The target is methylglyoxal synthase.

Target sequence: MVAFAREHVAFLKTCHIVATGTTGQMILDACPELSIRRLKSGPLGGDQQIGALISEGAIDALIFFVDPLSALPHDVDVKALTRLAIVYDIPMALNRATAKAVLRSQTT

Starting nanobody, numbered sequentially along the chain: QVQLVESGGGLVQPGRSLRLSCAASGYTISKAYMAWYRQAPGKQRELVASISRYFGDIYADSVKGRFTISRDNGKNTVYLQMNSLKPEDTAVYYCNVRFRGYWGQGTQVTVSS

Predicted starting complex, target first:
């Protein structure tokens, strides 16, 4: 995630960014010029906070890099977010290649 | 069918004002992440301003304090108030629904003596 943010800083500066606490801090440390609203960490309910924002119509794109080597219960939170992105027809990227495509669709 | 139709462009002298309008049909803008972009000849399209119901407005540094984005939900229309226009503001201005791929055809703004 951090490497992706550094590569696309020029575009991301034009956006309001919402991230979970740990992810948001890592991105801010690498790219302090970005406007990031930090939510709670994932274990403390950050993913549920993102889901609430999606249901309110506040999220216009979801970028969420899935770790395929993870076998933890957090798979339920990933499934819940992807279901909401589908229900509300929000552009969604689960990997870097798709995230690049989503951002590129917003440039000339 | 989603359509965005820009209007209000024209030729104006430096220091004057214009108000651009973007009328949307087939898409409700009240909660949408709306933006104005511009493209000058031989240059890349750049963000001018965006409006988010939930997170506020963003402006390009070159237009801060001079341009204001707004919306009228009753008319399903987004506006760009452009004050203190400069020759470097000359461009085609486009209305856009961010992250949805909907673009207007653009309206020409020319600022010259």
């Amino acid at each position: 995630m951090v490497a992706f943010a550094r590569e696309h800083v020029a575009f991301l500066k034009t956006c309001h960014i919402v991230a979970t606490g740990t992810t948001g801090q890592m991105i801010l440390d690498a790219c302090p010029e970005l406007s990031i609203r930090r939510l709670k960490s994932g274990p403390l309910g950050g993913d549920q906070q993102i889901g609430a924002l999606i249901s309110e119509g506040a999220i216009d794109a979801l970028i969420f890099f899935v770790d395929p080597l993870s076998a933890l219960p957090h798979d339920v939170d990933v499934k819940a977010l992807t279901r909401l992105a589908i229900v509300y027809d929000i552009p969604m990227a689960l990997n870097r290649a798709t995230a690049k495509a989503v951002l590129r669709s917003q440039t000339t | 069918q989603v359509q965005l139709v820009e209007s209000g462009g024209g030729l104006v002298q430096p220091g004057r004002s214009l108000r651009l309008s973007c009328a949307a049909s087939g898409y409700t803008i009240s909660k949408a992440y709306m933006a104005w972009y511009r493209q000058a000849p031989g240059k890349q399209r750049e963000l001018v301003a965006s409006i988010s119901r939930y997170f506020g407005d963003i402006y390009a540094d070159s237009v801060k304090g001079r341009f204001t984005i707004s919306r009228d939900n009753g008319k399903n229309t987004v506006y760009l108030q452009m004050n203190s226009l400069k020759p470097e503001d000359t461009a085609v201005y486009y209305c856009n629904v961010r992250f949805r791929g909907y673009w207007g055809q653009g309206t020409q703004v020319t600022v010259s003596s």

All structures and changes in binding described here come from computer prediction rather than laboratory measurement.

What does Phe55Trp do in the binder's CDR2 loop? Predicted binding is improved, and this variant becomes the reference, the design to build on and compare against. Phenylalanine lies against the target's His16, Val18, Arg37 and Ala58. Tryptophan keeps those neighbours, reaches target Leu53 and hydrogen bonds to the backbone of Ala58, though a backbone bond to His16 drops out of this model. The larger ring and its NH donor probably suit this partly hydrophobic patch. Elsewhere, binder Arg100 gains a salt bridge to target Asp89.

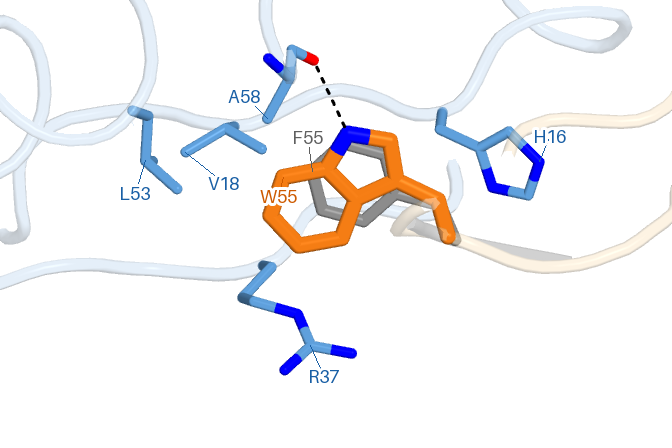
Phe55Trp, with the old side chain in gray, the new one in orange, and target His16, Val18, Arg37, Leu53 and Ala58 in blue. Only one of the repeated predictions is pictured each time, with dashes for its possible hydrogen bonds; some don't hold up in repeat predictions, and the text doesn't count them.

How does Tyr54Phe fare next door? Predicted binding is unchanged, so the reference stays. Removing the hydroxyl costs a hydrogen bond to the backbone of target Glu56, while the ring still rests against Gly57 and Ala58. That bond appears to contribute little.

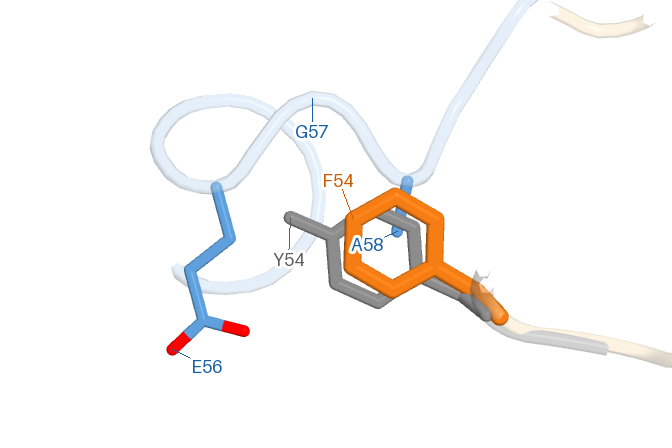
Tyr54Phe beside target Glu56, Gly57 and Ala58.

What happens when Gly56Thr adds a side chain to the same loop? The variant scores level with the reference and is set aside. Both residues bond to target His16 through their own backbone, which needs no particular side chain. Binder Trp55 loses touch with target Leu53, at no apparent cost.

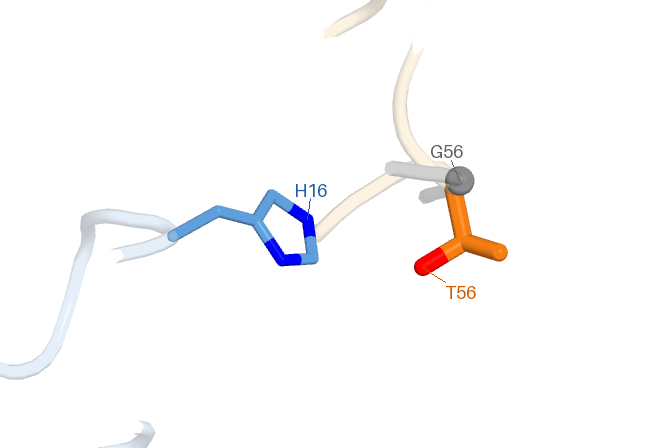
Gly56Thr beside target His16.

What about Lys31Asn + Asp57Gln + Asn96Tyr, one mutation in each CDR? Predicted binding holds steady, and none is kept. Before and after, binder positions 31 and 57 only graze target Gly57 and His16, respectively. Tyr96 leans against target Gln106 and hydrogen bonds to it, and binder Arg98 settles against target Thr14, but the added contacts bring no net benefit.

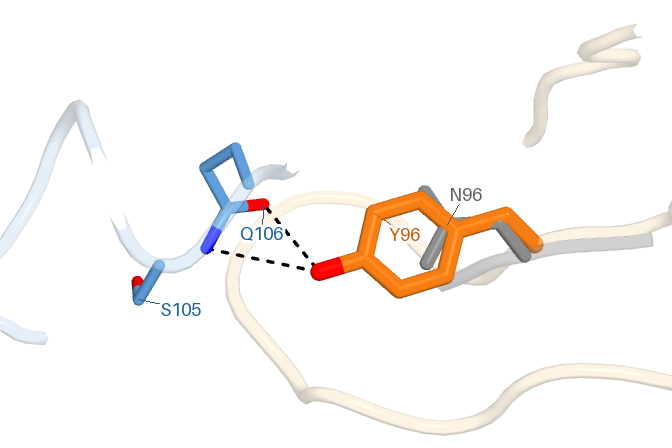
Asn96Tyr with target Ser105 and Gln106.

What comes of putting a charge into CDR2 with Ile58Lys? The result is a predicted gain, and Lys58 joins Trp55 in the reference. Isoleucine contacts target Cys15 and His16. Lysine runs along Thr14 as well and hydrogen bonds to the backbone of target Lys13. Its long carbon chain plausibly does the isoleucine's job while delivering an amine to a backbone carbonyl.

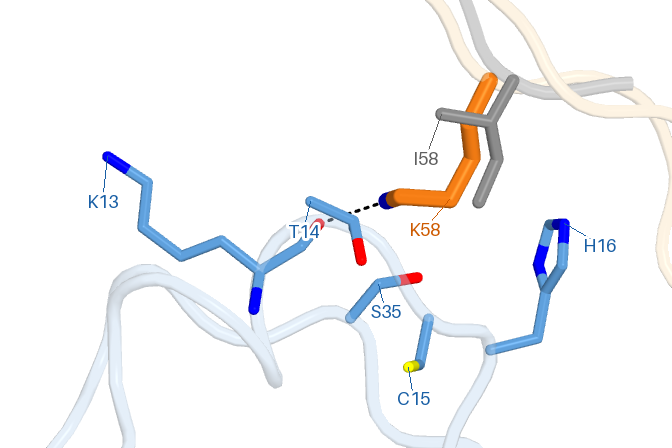
Ile58Lys with target Lys13, Thr14, Cys15, His16 and Ser35.

How does CDR1 respond to Tyr33Phe? Predicted binding is unchanged, and the reference keeps its tyrosine. The hydrogen bond to the backbone of target Thr14 disappears, but the ring stays against target His16 and Asp60. This hydroxyl also looks dispensable.

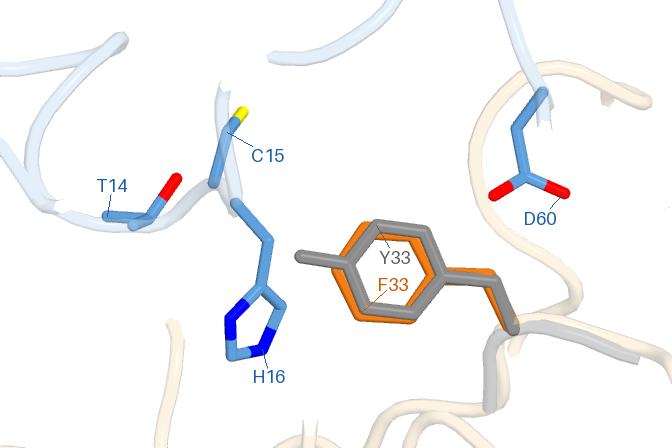
Tyr33Phe with target Thr14, Cys15, His16 and Asp60.

Does Arg53Tyr make a difference in CDR2? It scores about the same as the reference and is not adopted. Neither side chain holds a consistent contact with the target here, which may be why trading a charge for a ring matters so little.

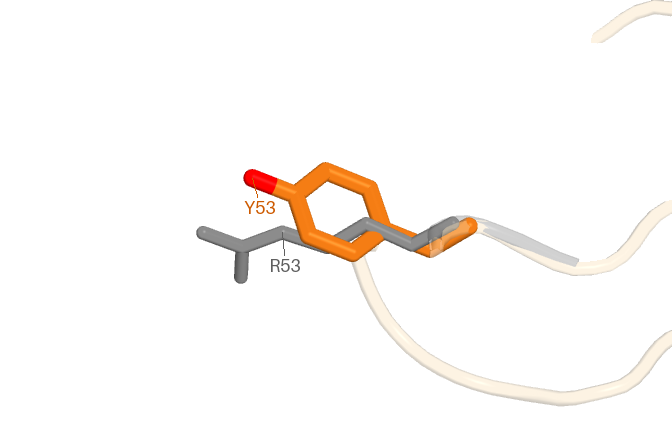
Arg53Tyr, with no target residue near enough to be drawn.

What is the effect of Ser52Gly + Gly56Lys + Phe99Val? Predicted binding is sharply reduced, and the variant is dropped. In the reference, binder Ser52 skims target His16, Gly56 bonds to it through the backbone, and Phe99 in CDR3 sits among target Phe11, Asp60, Ala61, Val102 and Gln106. The variant cannot be placed reliably on the target, so its contacts are unknown. Valine may be too small to replace the ring, but the three mutations cannot be judged separately.

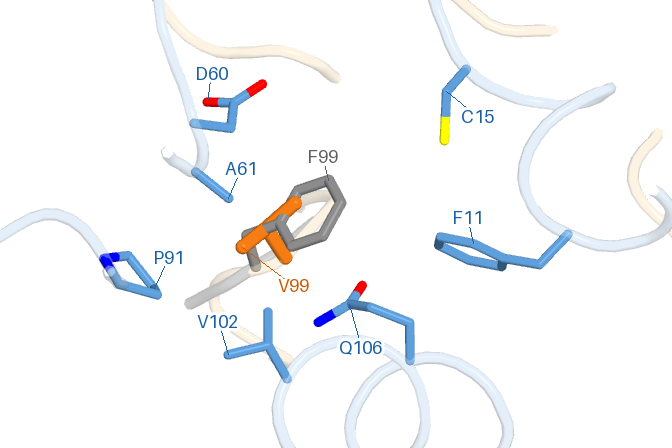
Phe99Val with target residues including Phe11, Asp60, Ala61, Val102 and Gln106.

Where does Ser50Gln + Tyr54Phe + Gly56His lead? It brings a large predicted loss, so the reference stands. Gln50 gains a hydrogen bond to the backbone of target Thr14, and His56 lies against target His16. Meanwhile, binder Trp55 loses target Arg37 and Leu53, and binder Tyr33 loses His16. Since Tyr54Phe is neutral alone, the extra bulk at positions 50 and 56 is the likelier cause, perhaps by displacing the neighbouring rings.

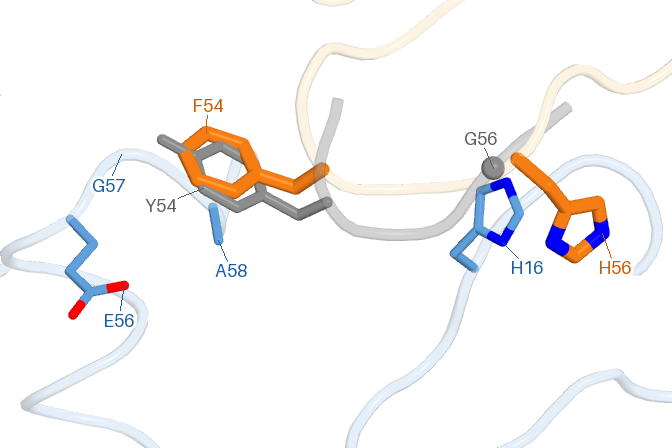
Tyr54Phe + Gly56His with target His16, Glu56, Gly57 and Ala58.

What if Asp57Leu swaps a CDR2 acid for a hydrophobic side chain? Predicted binding stays where it is, and the aspartate remains. Either residue only brushes target His16, so the interface probably senses little of the change.

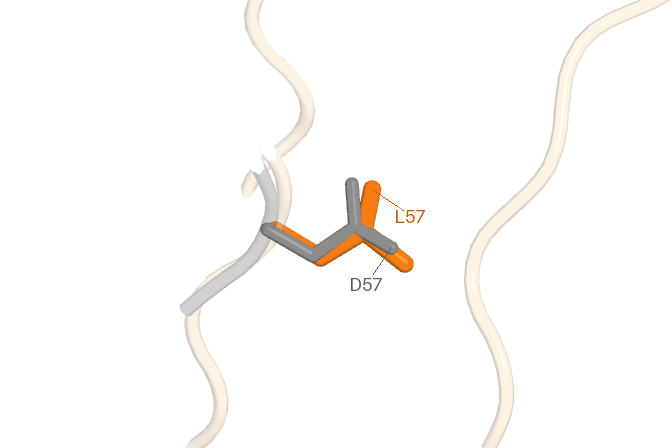
Asp57Leu, with no target residue close enough to show.

How does Tyr54Lys + Gly56Ser + Arg100Lys compare? It scores below the reference and is discarded. Lys54 forms a salt bridge with target Glu56, Ser56 keeps the backbone bond to target His16, and Lys100 makes both a hydrogen bond and a salt bridge with target Asp89. Against that, binder Tyr33 loses His16 and binder Trp55 loses target Leu53. The lost packing may outweigh the charge pairs, though the contacts do not single out a mutation.

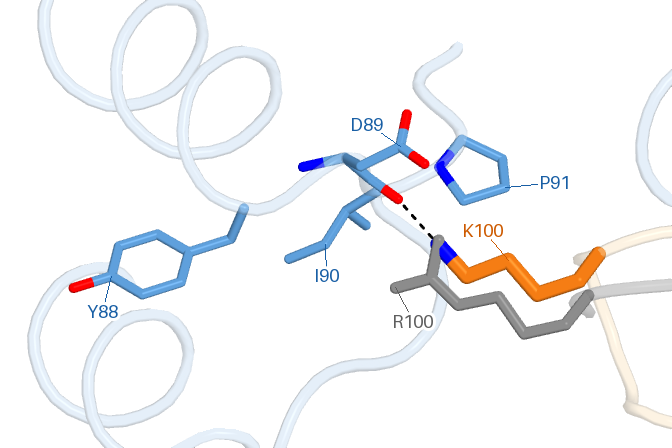
Arg100Lys with target Tyr88, Asp89, Ile90 and Pro91.

And what does Tyr33Phe + Arg53Tyr + Tyr54Lys do? Predicted binding is improved, and all three mutations enter the reference. Phe33 keeps the ring contacts with target His16 and Asp60. Lys54 replaces a hydrogen bond to the backbone of target Glu56 with a salt bridge to its side chain, and Tyr53 now covers target Gly57 and Ala58. Binder Lys31 also gains a bond to the Glu56 backbone.

Tyr33Phe and Arg53Tyr are each neutral alone, and Tyr54Lys also appears in a variant with a predicted loss, so context seems to matter. One reading is that Tyr53 takes over the surface vacated by the ring at position 54, letting the loop pair with the acid without giving up its packing.

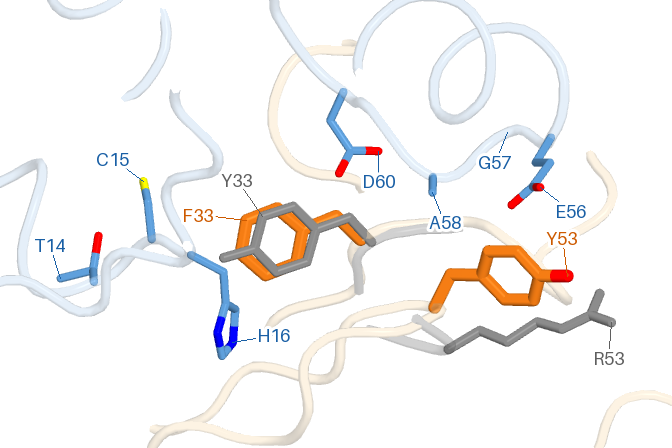
Tyr33Phe + Arg53Tyr with target residues including His16, Glu56, Gly57, Ala58 and Asp60.

What follows from Phe99Gly in CDR3? The variant scores far below the reference and is rejected. Phenylalanine fills a largely hydrophobic site lined by target Phe11, Cys15, Asp60, Ala61, Val102 and Gln106. With glycine, the prediction yields no trustworthy arrangement of the complex. This single mutation shows that the design depends on Phe99, probably because glycine leaves the site empty and also loosens the loop.

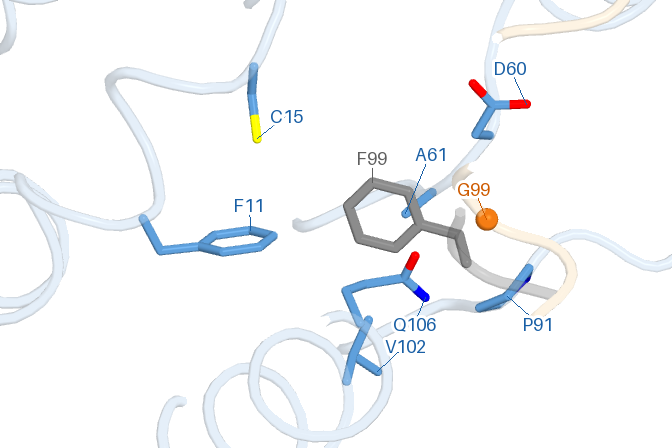
Phe99Gly with target Phe11, Cys15, Asp60, Ala61, Pro91, Val102 and Gln106.

How does Asp57Leu behave in the current reference? Once again predicted binding is unchanged, and the mutation is left out. Position 57 remains at the fringe of target His16, and a new contact between binder Lys58 and target Lys13 makes no evident difference.

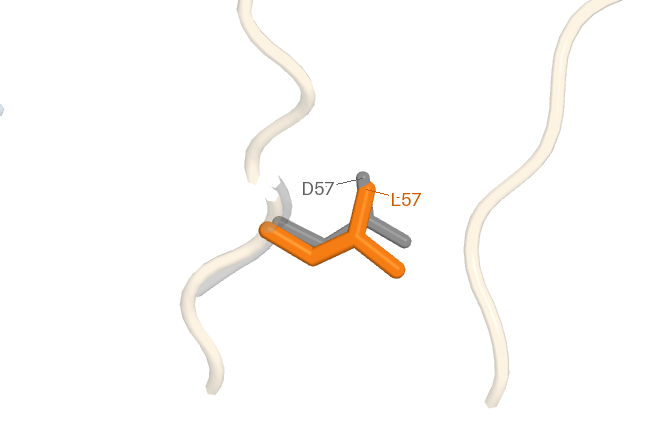
Asp57Leu, with no target residue within drawing range.

Does Tyr53Phe shift the result? There is neither a predicted gain nor a loss, so Tyr53 stays. Both rings lie over target Gly57 and Ala58, suggesting that this contact relies on the flat aromatic face more than on the hydroxyl.

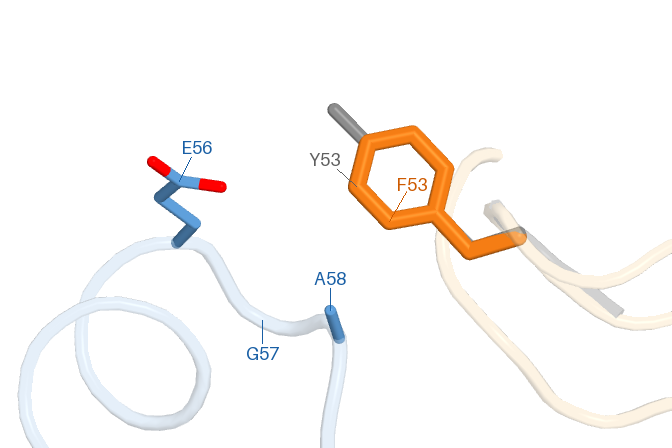
Tyr53Phe with target Glu56, Gly57 and Ala58.

What does Phe33Thr + Ser52Phe + Phe99Asn bring? Predicted binding is reduced, and the reference is retained. Thr33 trades ring contacts for a hydrogen bond to target Asp60, while Phe52 meets target His16. Asn99 bonds to target Gln106 and the Asp60 backbone but does not reach Phe11, Cys15, Ala61 or Val102. Binder Lys31, Tyr53 and Trp55 also lose contacts. The new polar bonds probably fail to repay the lost hydrophobic burial, although no mutation is isolated here.

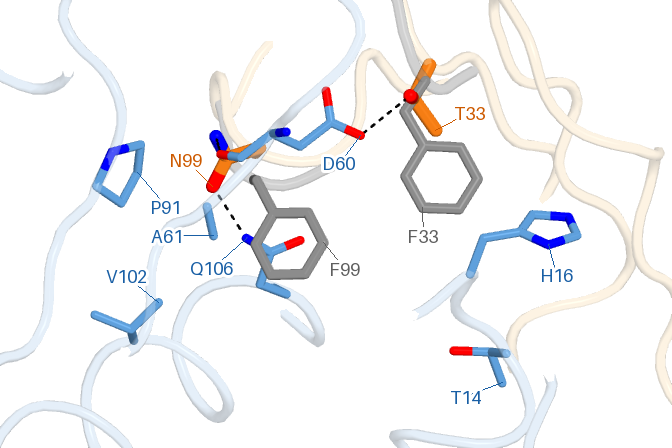
Phe99Asn + Phe33Thr with target residues including His16, Asp60, Ala61, Pro91 and Gln106.

How does the design take Arg98Met in CDR3? The predicted loss is large, and arginine stays. Arg98 hydrogen bonds to both the backbone and the side chain of target Thr14. Methionine cannot donate such bonds and touches target Phe11 instead. Farther away, binder Lys31, Tyr53 and Lys58 lose contacts with target Glu56, Ala58 and Ser35, respectively, which suggests that the arginine helps position the whole binder.

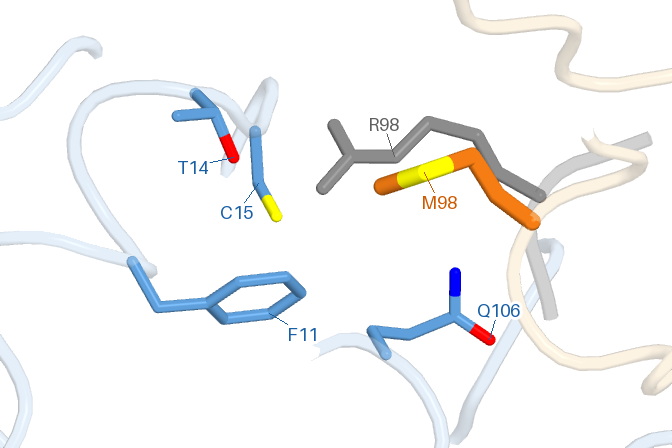
Arg98Met with target Phe11, Thr14, Cys15 and Gln106.

The best design overall carries Tyr33Phe + Arg53Tyr + Tyr54Lys + Phe55Trp + Ile58Lys. It scores far above the starting nanobody, and its interface is predicted with confidence.

Final sequence: QVQLVESGGGLVQPGRSLRLSCAASGYTISKAFMAWYRQAPGKQRELVASISYKWGDKYADSVKGRFTISRDNGKNTVYLQMNSLKPEDTAVYYCNVRFRGYWGQGTQVTVSS

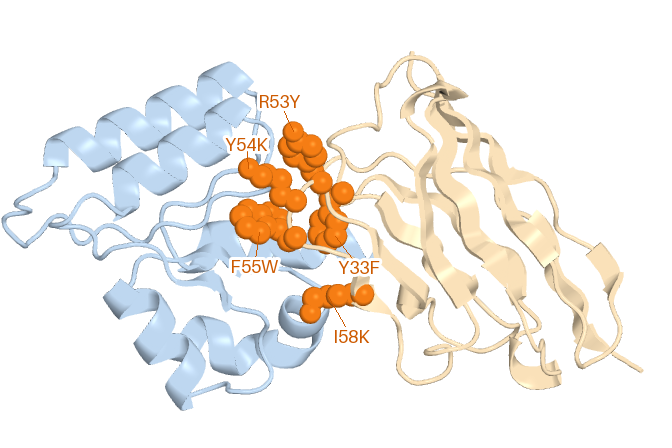
The final complex, with the target in pale blue, the binder in pale orange and the side chains that differ from the start as orange spheres.

So what does this target want from a binder? The predictions favor two anchors in CDR3: a hydrophobic ring at position 99, in the site around target Phe11, Ala61 and Val102, and an arginine at 98 to bond with target Thr14. In CDR2 they favor tryptophan at 55, spanning the patch around target Val18 and Leu53, and lysine at 58, running along target Lys13 to His16. They also favor, as a set, rings at binder positions 33 and 53 with a lysine at 54 facing target Glu56.

Binder position 57 and the hydroxyls at 33 and 53 seem to matter little. The predictions argue against replacing Phe99 with something small or polar, removing the hydrogen bond donors of Arg98, or adding bulk at 50 and 56 together. New hydrogen bonds and salt bridges are a poor guide by themselves, since several variants gain them while losing existing packing and end up with reduced predicted binding.